Scientist: How does a nanobody grip a patch where greasy methionine and phenylalanine side chains sit among charged lysines and glutamate? That is the problem posed by the UPF0235 protein LBJ_1240 from Leptospira borgpetersenii serovar Hardjo-bovis.

The target sequence is: MKFTVRVKPNSKKIFFRKEEDGSVTIAVREPALEGKANEAVIETISREMKIPKRKIRIVSGEKGKKKTIEIDP

The starting nanobody is: QVQLVESGGGLVQAGGSLRLSCAASGSISSFHNVGWYRQAPGKQRELVAAIYAKILTLYADSVKGRFTLSRDNAKNTVYLQMNSLKPEDTAVYYCNVGDDREYWGQGTQVTVSS

Predicted complex (target, then binder):
Amino acid sequence: MKFTVRVKPNSKKIFFRKEEDGSVTIAVREPALEGKANEAVIETISREMKIPKRKIRIVSGEKGKKKTIEIDP
Amino acid sequence: QVQLVESGGGLVQAGGSLRLSCAASGSISSFHNVGWYRQAPGKQRELVAAIYAKILTLYADSVKGRFTLSRDNAKNTVYLQMNSLKPEDTAVYYCNVGDDREYWGQGTQVTVSS
């Protein structure tokens, strides 16, 4: 199952917020480059949604702020 | 321990509707995640719809716009409203709740004839 995440990198505040359009905004401290923000996004989803990290994948937008997340069954 | 019992399955013509219920023997209000899976003969089980973190409801692409997942914590029940049913929706449907430990029902058969 897939959903859209908008990432705010280099944030002083870490948060997870559901938006009215059904997307999710995730703020992380890590920069957008070198995959560090992507790791932080996966960790945040795992913690906030109570899902093992192994079930969470970024399937598009790996280098962008707008990412498509897939959750495995 | 929580026991789950699905009901509401059956035989229905294509284009029809069914409402599945999943009654829990205990409180489900504390569980962050609830959902429905289905398994057709000879296929792997697939996730149909889930509520994550109590607030994020997601659907498989094949059922978006036709199925609606809801939970009623006061009744300890999870529902799946299935509209515009297709023969491809034929499967055993399983209710699932849980965070660290998952609980599953025994399933209810849905058969959609053309």

Colleague: Everything I say about structures and binding comes from computation rather than measurement. Numbering runs sequentially along each chain, with no antibody scheme. Each candidate mutates the nanobody and is compared with the parent sequence, the best design so far.

Scientist: What do asparagine 33 to glutamate in CDR1 and leucine 56 to tyrosine in CDR2 do to the interaction?

Colleague: They are predicted to loosen it. Asn33 hydrogen-bonds to the target backbone at Met49 and Lys50, while Leu56 rests against the target's Phe3, Lys18, Val24 and Met49. The candidate has no reliable placement, so neither mutation can be singled out.

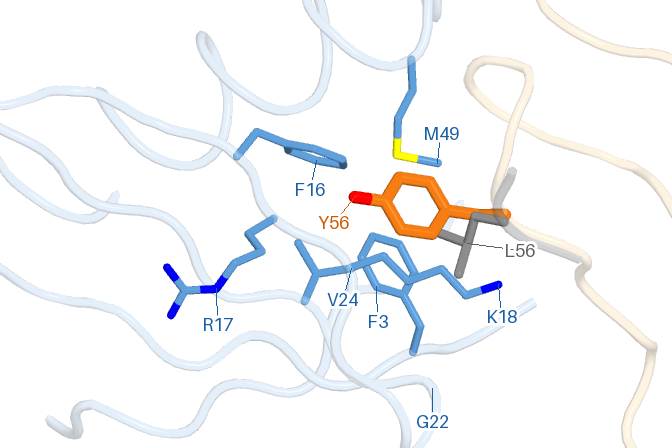
Leucine 56 to tyrosine, overlaid on the parent's pose near target Phe3, Lys18, Val24 and Met49, with the old side chain gray, the new one orange and target residues blue. The close-ups each come from a single predicted structure, whose polar contacts are dashed; some don't hold up in repeat predictions, and the text doesn't count them.

Scientist: What is the predicted effect of glycine 98 to arginine in CDR3?

Colleague: Improvement. Glycine makes no lasting contact, whereas arginine hydrogen-bonds to the backbone of target Lys50, probably helped by its reach. The binder's His32 also gains a bond to target Glu48's backbone, and Ile55 meets target Phe16, although Asn33 and Tyr52 each lose a contact. This becomes the parent sequence.

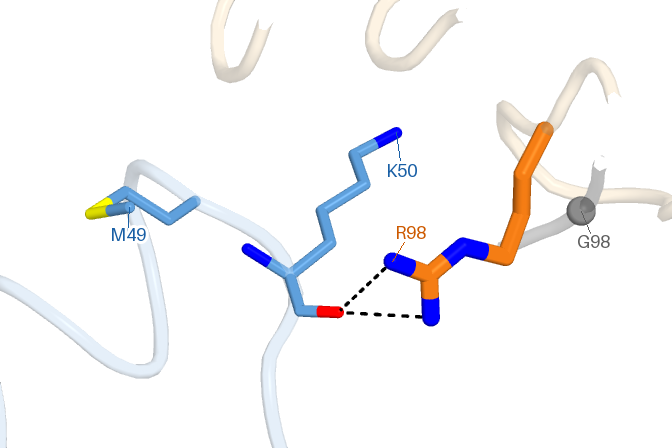
Glycine 98 to arginine, beside target Met49 and Lys50.

Scientist: Suppose we introduce leucine 58 to phenylalanine in CDR2. What happens?

Colleague: Binding would probably weaken. Leucine touches both Met1 and Phe3 on the target's first strand, but phenylalanine keeps only Met1, which the binder's Tyr52 now also touches. The flat ring seems to fit less well.

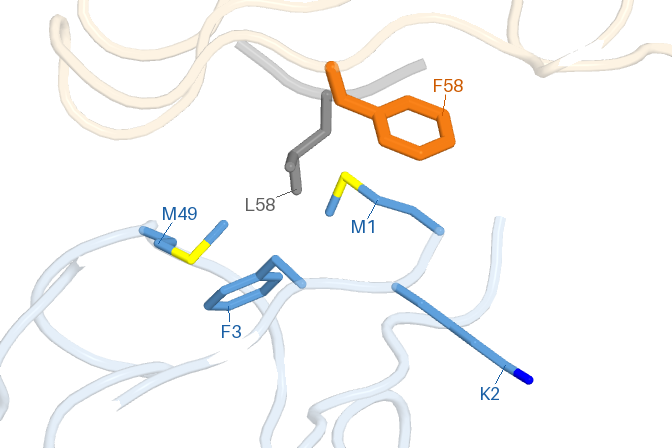
Leucine 58 to phenylalanine, near target Met1, Phe3 and Met49.

Scientist: How does tyrosine 59 to glutamate, also in CDR2, look?

Colleague: Poor; predicted binding deteriorates. Both side chains merely graze target Met1, so the contacts don't explain the loss.

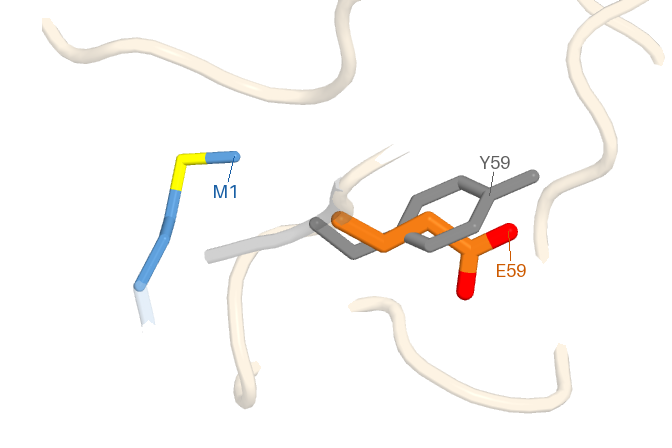
Tyrosine 59 to glutamate, near target Met1.

Scientist: What do tyrosine 59 to isoleucine and aspartate 99 to phenylalanine do to the interaction?

Colleague: They loosen it greatly in the prediction, and no dependable pose emerges. Asp99, in CDR3, forms a salt bridge with target Lys50 that phenylalanine cannot make. But replacing Tyr59 is already costly with glutamate, so either mutation could be responsible.

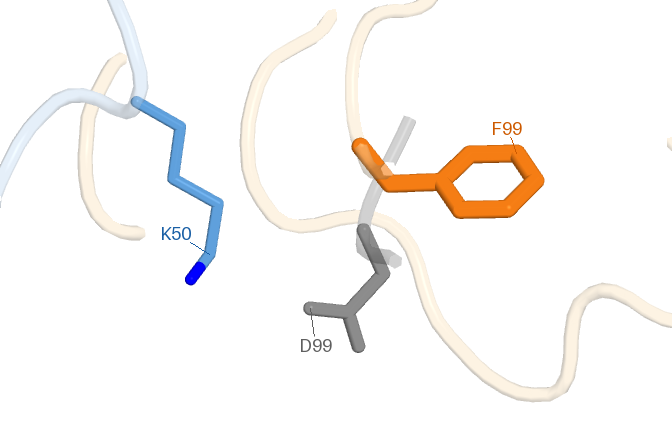
Aspartate 99 to phenylalanine, near target Lys50.

Scientist: Briefly, what follows from leucine 56 to arginine with arginine 98 to lysine?

Colleague: A steep predicted decline, with the binder's position uncertain. Arginine would bring a charge where Leu56 meets the target's nonpolar Phe3, Val24 and Met49. The shorter lysine might also miss Arg98's bond to the target backbone. Their effects cannot be separated.

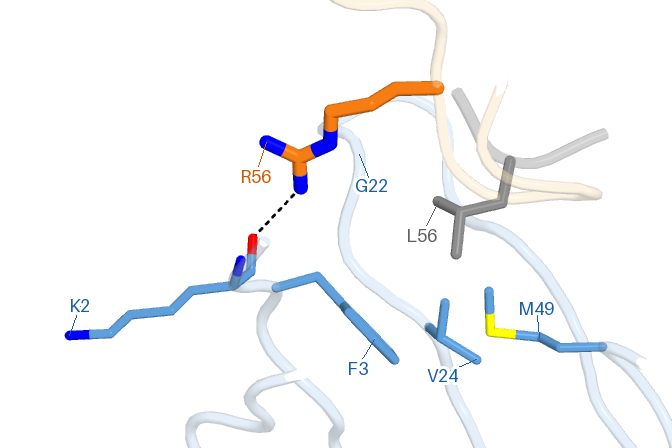
Leucine 56 to arginine, near target Phe3, Val24 and Met49.

Scientist: Suppose we combine isoleucine 55 to leucine with tyrosine 59 to isoleucine, both in CDR2.

Colleague: Binding would probably weaken sharply. Ile55 lies against target Phe16 and Lys18, and its backbone hydrogen-bonds to Lys18. The candidate yields no trustworthy pose. Leucine branches differently, but the loss of Tyr59 could equally be the cause.

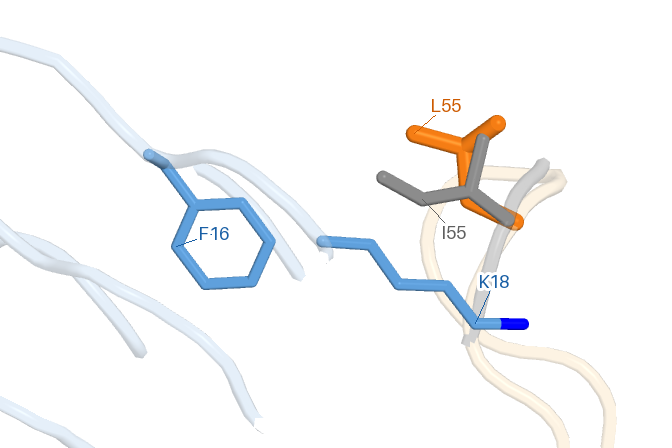
Isoleucine 55 to leucine, near target Phe16 and Lys18.

Scientist: How does tyrosine 52 to isoleucine, in CDR2, look?

Colleague: Unfavorable; computed binding falls. Tyrosine spans target Met49 and Ile51, while isoleucine reaches only Met49. The binder's His32 picks up Met49, but Leu56 loses it and Arg98 loses its backbone bond. A short, branched side chain may unsettle the surrounding fit.

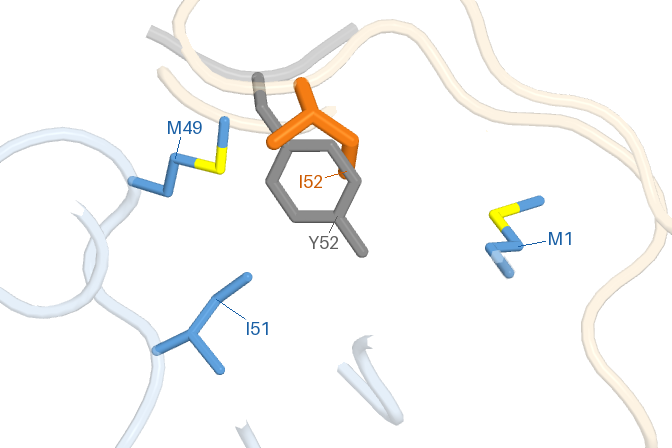
Tyrosine 52 to isoleucine, near target Met49 and Ile51.

Scientist: What do histidine 32 to valine, in CDR1, and tyrosine 52 to methionine do to the interaction?

Colleague: They are predicted to tighten it. Val32 gives up histidine's bond to the target's Glu48 backbone, keeps Lys50 and adds Met49. Met52 retains only target Met49. The binder's Ala53 gains target Phe16 and Glu48, and Ile55 gains Arg17, though Ile55 loses its hydrogen bond and Leu56 leaves Met49. Flexible methionine may help the loop settle, but the credit belongs to the pair. Both enter the parent sequence.

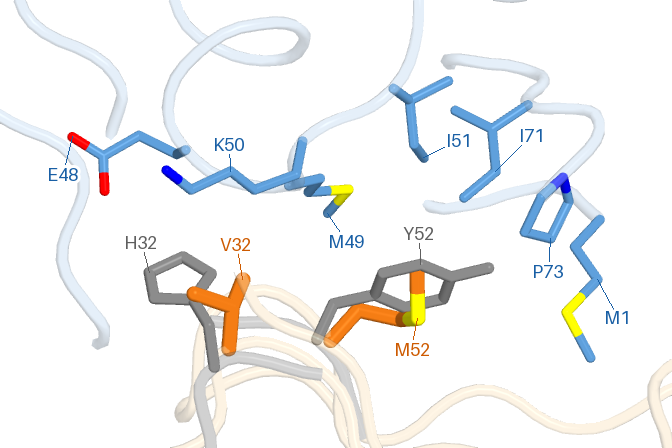
Tyrosine 52 to methionine and histidine 32 to valine, around target Glu48, Met49, Lys50 and Ile51.

Scientist: Your short verdict on asparagine 33 to tyrosine?

Colleague: A large predicted decline. Asparagine bonds to the backbone of target Met49, whereas with tyrosine no convincing complex forms in the model. The rigid ring may be hard to accommodate there.

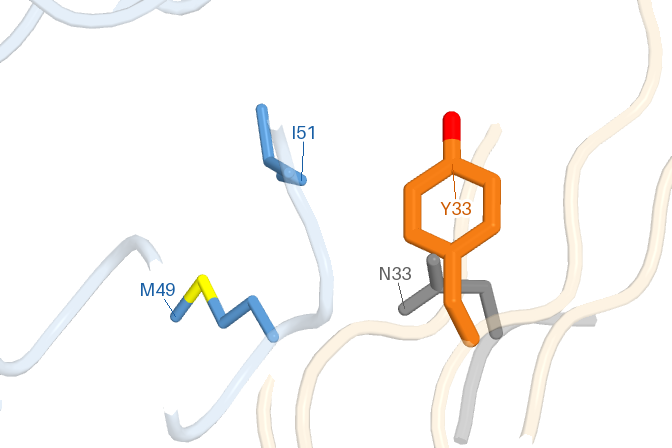
Asparagine 33 to tyrosine, near target Met49 and Ile51.

Scientist: Suppose we introduce alanine 53 to glutamine and tyrosine 59 to leucine in CDR2.

Colleague: Binding would likely become much weaker, and the pose is unresolved. Ala53 sits against target Phe16 and Glu48, where glutamine may lack room. Tyr59, only brushing target Met1, is also replaced, which clouds the explanation.

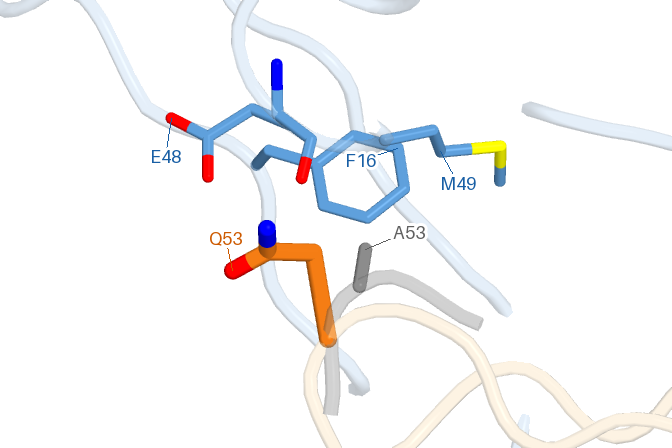
Alanine 53 to glutamine, overlaid on the parent's pose near target Phe16, Glu48 and Met49.

Scientist: How does methionine 52 to tyrosine with isoleucine 55 to valine look?

Colleague: Poor; modelled binding drops. Tyr52 regains target Ile51, and Leu56 regains Met49. Val55 forms a backbone bond to target Lys18 but loses Phe16 and Arg17. The binder's Val32 also slips off Met49, and Ala53 off Glu48. The lost packing apparently outweighs the gains.

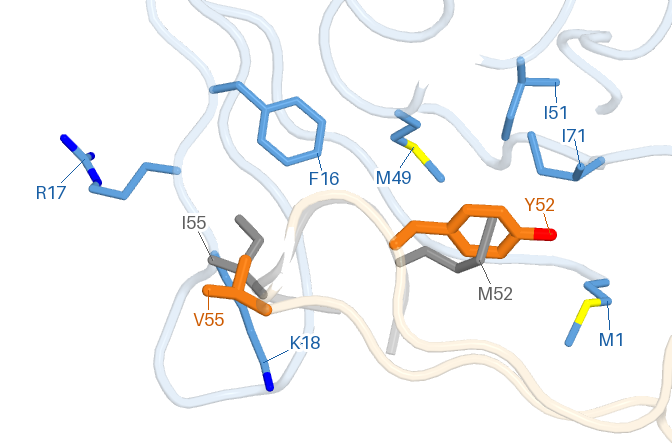
Methionine 52 to tyrosine and isoleucine 55 to valine, near target Phe16, Arg17, Lys18, Met49 and Ile51.

Scientist: What does alanine 53 to isoleucine do to the interaction?

Colleague: It is predicted to loosen it severely. Isoleucine keeps target Phe16 and Glu48 and even adds Met49, but the binder's Val32 loses both Met49 and Lys50. The extra bulk probably props the neighboring loop away from the target.

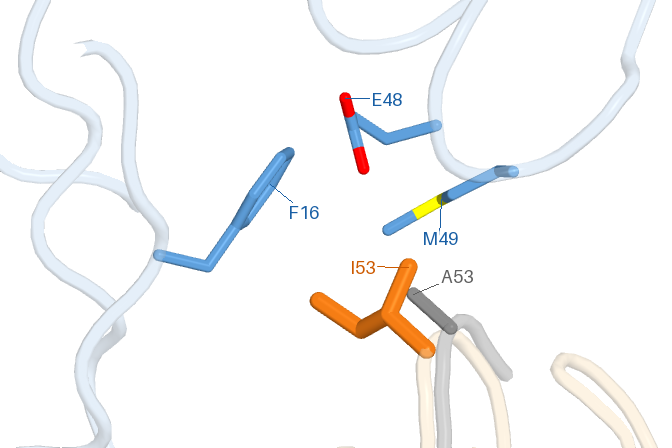
Alanine 53 to isoleucine, beside target Phe16, Glu48 and Met49.

Scientist: What is the expected consequence of valine 32 to glycine?

Colleague: Negligible. Glycine gives up valine's contacts with target Met49 and Lys50, but the binder's Asn33 now touches Met49 and bonds to Glu48's backbone. Arg98 trades its bond to Lys50 for packing. The neighbors seem to compensate, and the parent sequence stays.

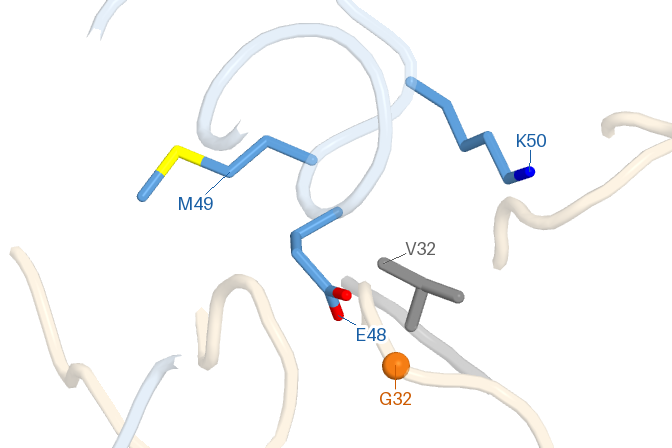
Valine 32 to glycine, near target Glu48, Met49 and Lys50.

Scientist: Suppose we introduce valine 32 to tyrosine and asparagine 33 to leucine.

Colleague: Binding would probably fall steeply, with no credible pose. Tyrosine adds bulk where valine meets target Met49 and Lys50, and leucine's side chain cannot replace asparagine's hydrogen bond. Either could disturb CDR1.

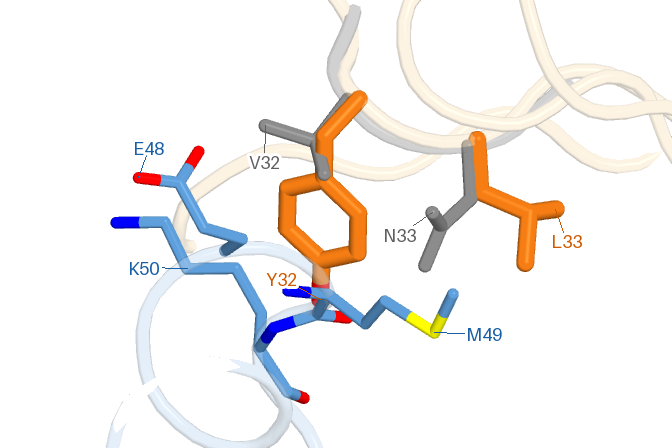
Valine 32 to tyrosine and asparagine 33 to leucine, overlaid on the parent's pose near target Glu48, Met49 and Lys50.

Scientist: How does valine 32 to tyrosine look alongside isoleucine 55 to valine?

Colleague: Unfavorable; predicted binding declines. Tyr32 touches target Glu48 and Lys50 and bonds to Glu48's backbone, but misses Met49. Val55 keeps only target Lys18, and Ala53 loses Glu48. Both Val55 candidates let go of Phe16 and Arg17, suggesting valine is too short, though neither isolates it.

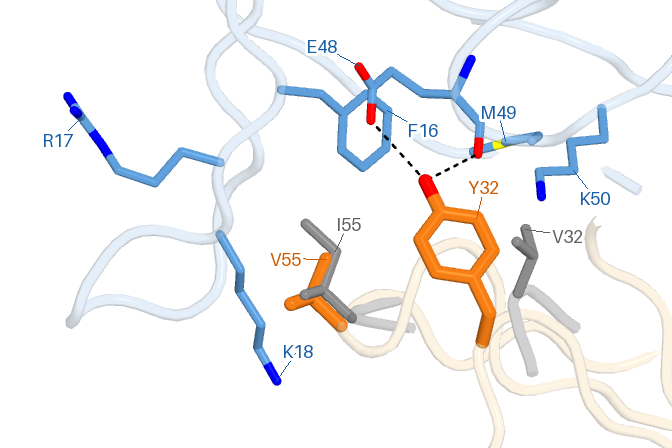
Valine 32 to tyrosine and isoleucine 55 to valine, near target Phe16, Arg17, Lys18, Glu48, Met49 and Lys50.

Scientist: What do valine 32 to leucine and isoleucine 55 to phenylalanine do to the interaction?

Colleague: Nothing notable; it is predicted to hold. Leu32 preserves valine's contacts, and Phe55 keeps target Phe16, Arg17 and Lys18 while adding Val24. The binder's framework Leu47 loses target Pro73, and Ala53 loses Glu48, perhaps cancelling that gain. Neither mutation is kept.

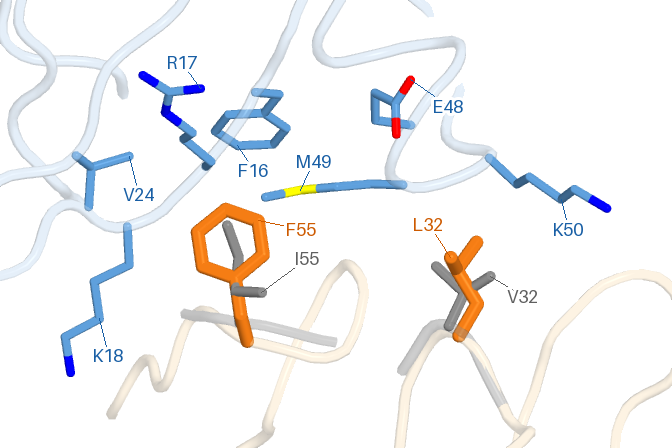
Isoleucine 55 to phenylalanine and valine 32 to leucine, near target Phe16, Arg17, Lys18, Val24, Met49 and Lys50.

Scientist: Briefly, what follows from methionine 52 to leucine with aspartate 99 to glycine?

Colleague: A large predicted decline. Leucine still touches target Met49, and position 99 only skims Lys50 either way. The binder's Val32 loses Met49, but that hardly explains so big a drop.

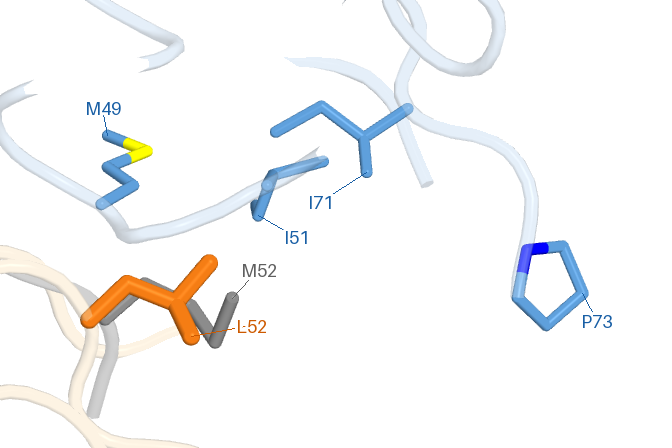
Methionine 52 to leucine, near target Met49, Ile51, Ile71 and Pro73.

Scientist: Suppose we introduce asparagine 33 to lysine and aspartate 99 to tyrosine.

Colleague: Binding would likely improve. Lys33 abandons the bond to target Met49 and just brushes Pro73. Tyr99 uses its backbone to hydrogen-bond with target Lys50, which Asp99 scarcely touches, and Met52 gains Pro73. Arg98 loses its bond to Lys50, and the binder's Asp100 its salt bridge there. The interface seems to resettle favorably, though neither mutation can claim sole credit. Both are carried forward.

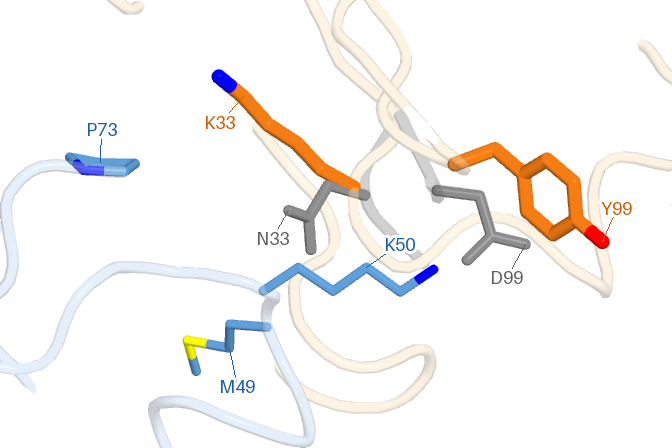
Aspartate 99 to tyrosine and asparagine 33 to lysine, near target Met49, Lys50 and Pro73.

Scientist: Which design comes out best overall?

Colleague: That one, which carries Val32, Lys33, Met52, Arg98 and Tyr99. Its interface is confidently modelled, and it is predicted to bind far better than the starting nanobody.

Its sequence is: QVQLVESGGGLVQAGGSLRLSCAASGSISSFVKVGWYRQAPGKQRELVAAIMAKILTLYADSVKGRFTLSRDNAKNTVYLQMNSLKPEDTAVYYCNVRYDREYWGQGTQVTVSS

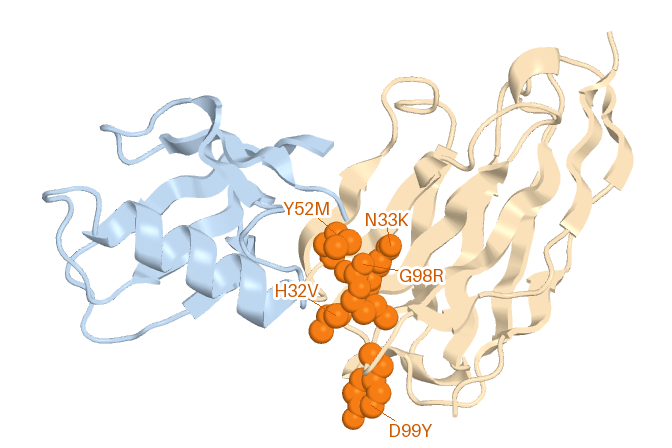
The final complex, with the target pale blue, the binder pale orange and side chains that differ from the start as orange spheres.

Scientist: So what does this target want from a binder?

Colleague: The predictions favor nonpolar packing around target Met49, supported by hydrogen bonds involving backbone. On the binder, that means flexible methionine at 52, small alanine at 53 and a modest aliphatic residue at 32, where glycine is also tolerated. Isoleucine or phenylalanine at 55 covers target Phe16 through Lys18, while leucines at 47, 56 and 58 together cover Met1, Phe3 and Pro73. Arg98 packs against target Lys50 and bonds to Met49's backbone. Tyr99, which arrives paired with Lys33, bonds to Lys50, and the earlier salt bridges there appear dispensable.

The predictions disfavor bulk at binder position 53, isoleucine at 52, phenylalanine at 58 and tyrosine at 33. Paired mutations also caution against valine at 55 and tyrosine or arginine at 56. They favor keeping Tyr59 too: every candidate that replaces it fares worse, although it hardly touches the target.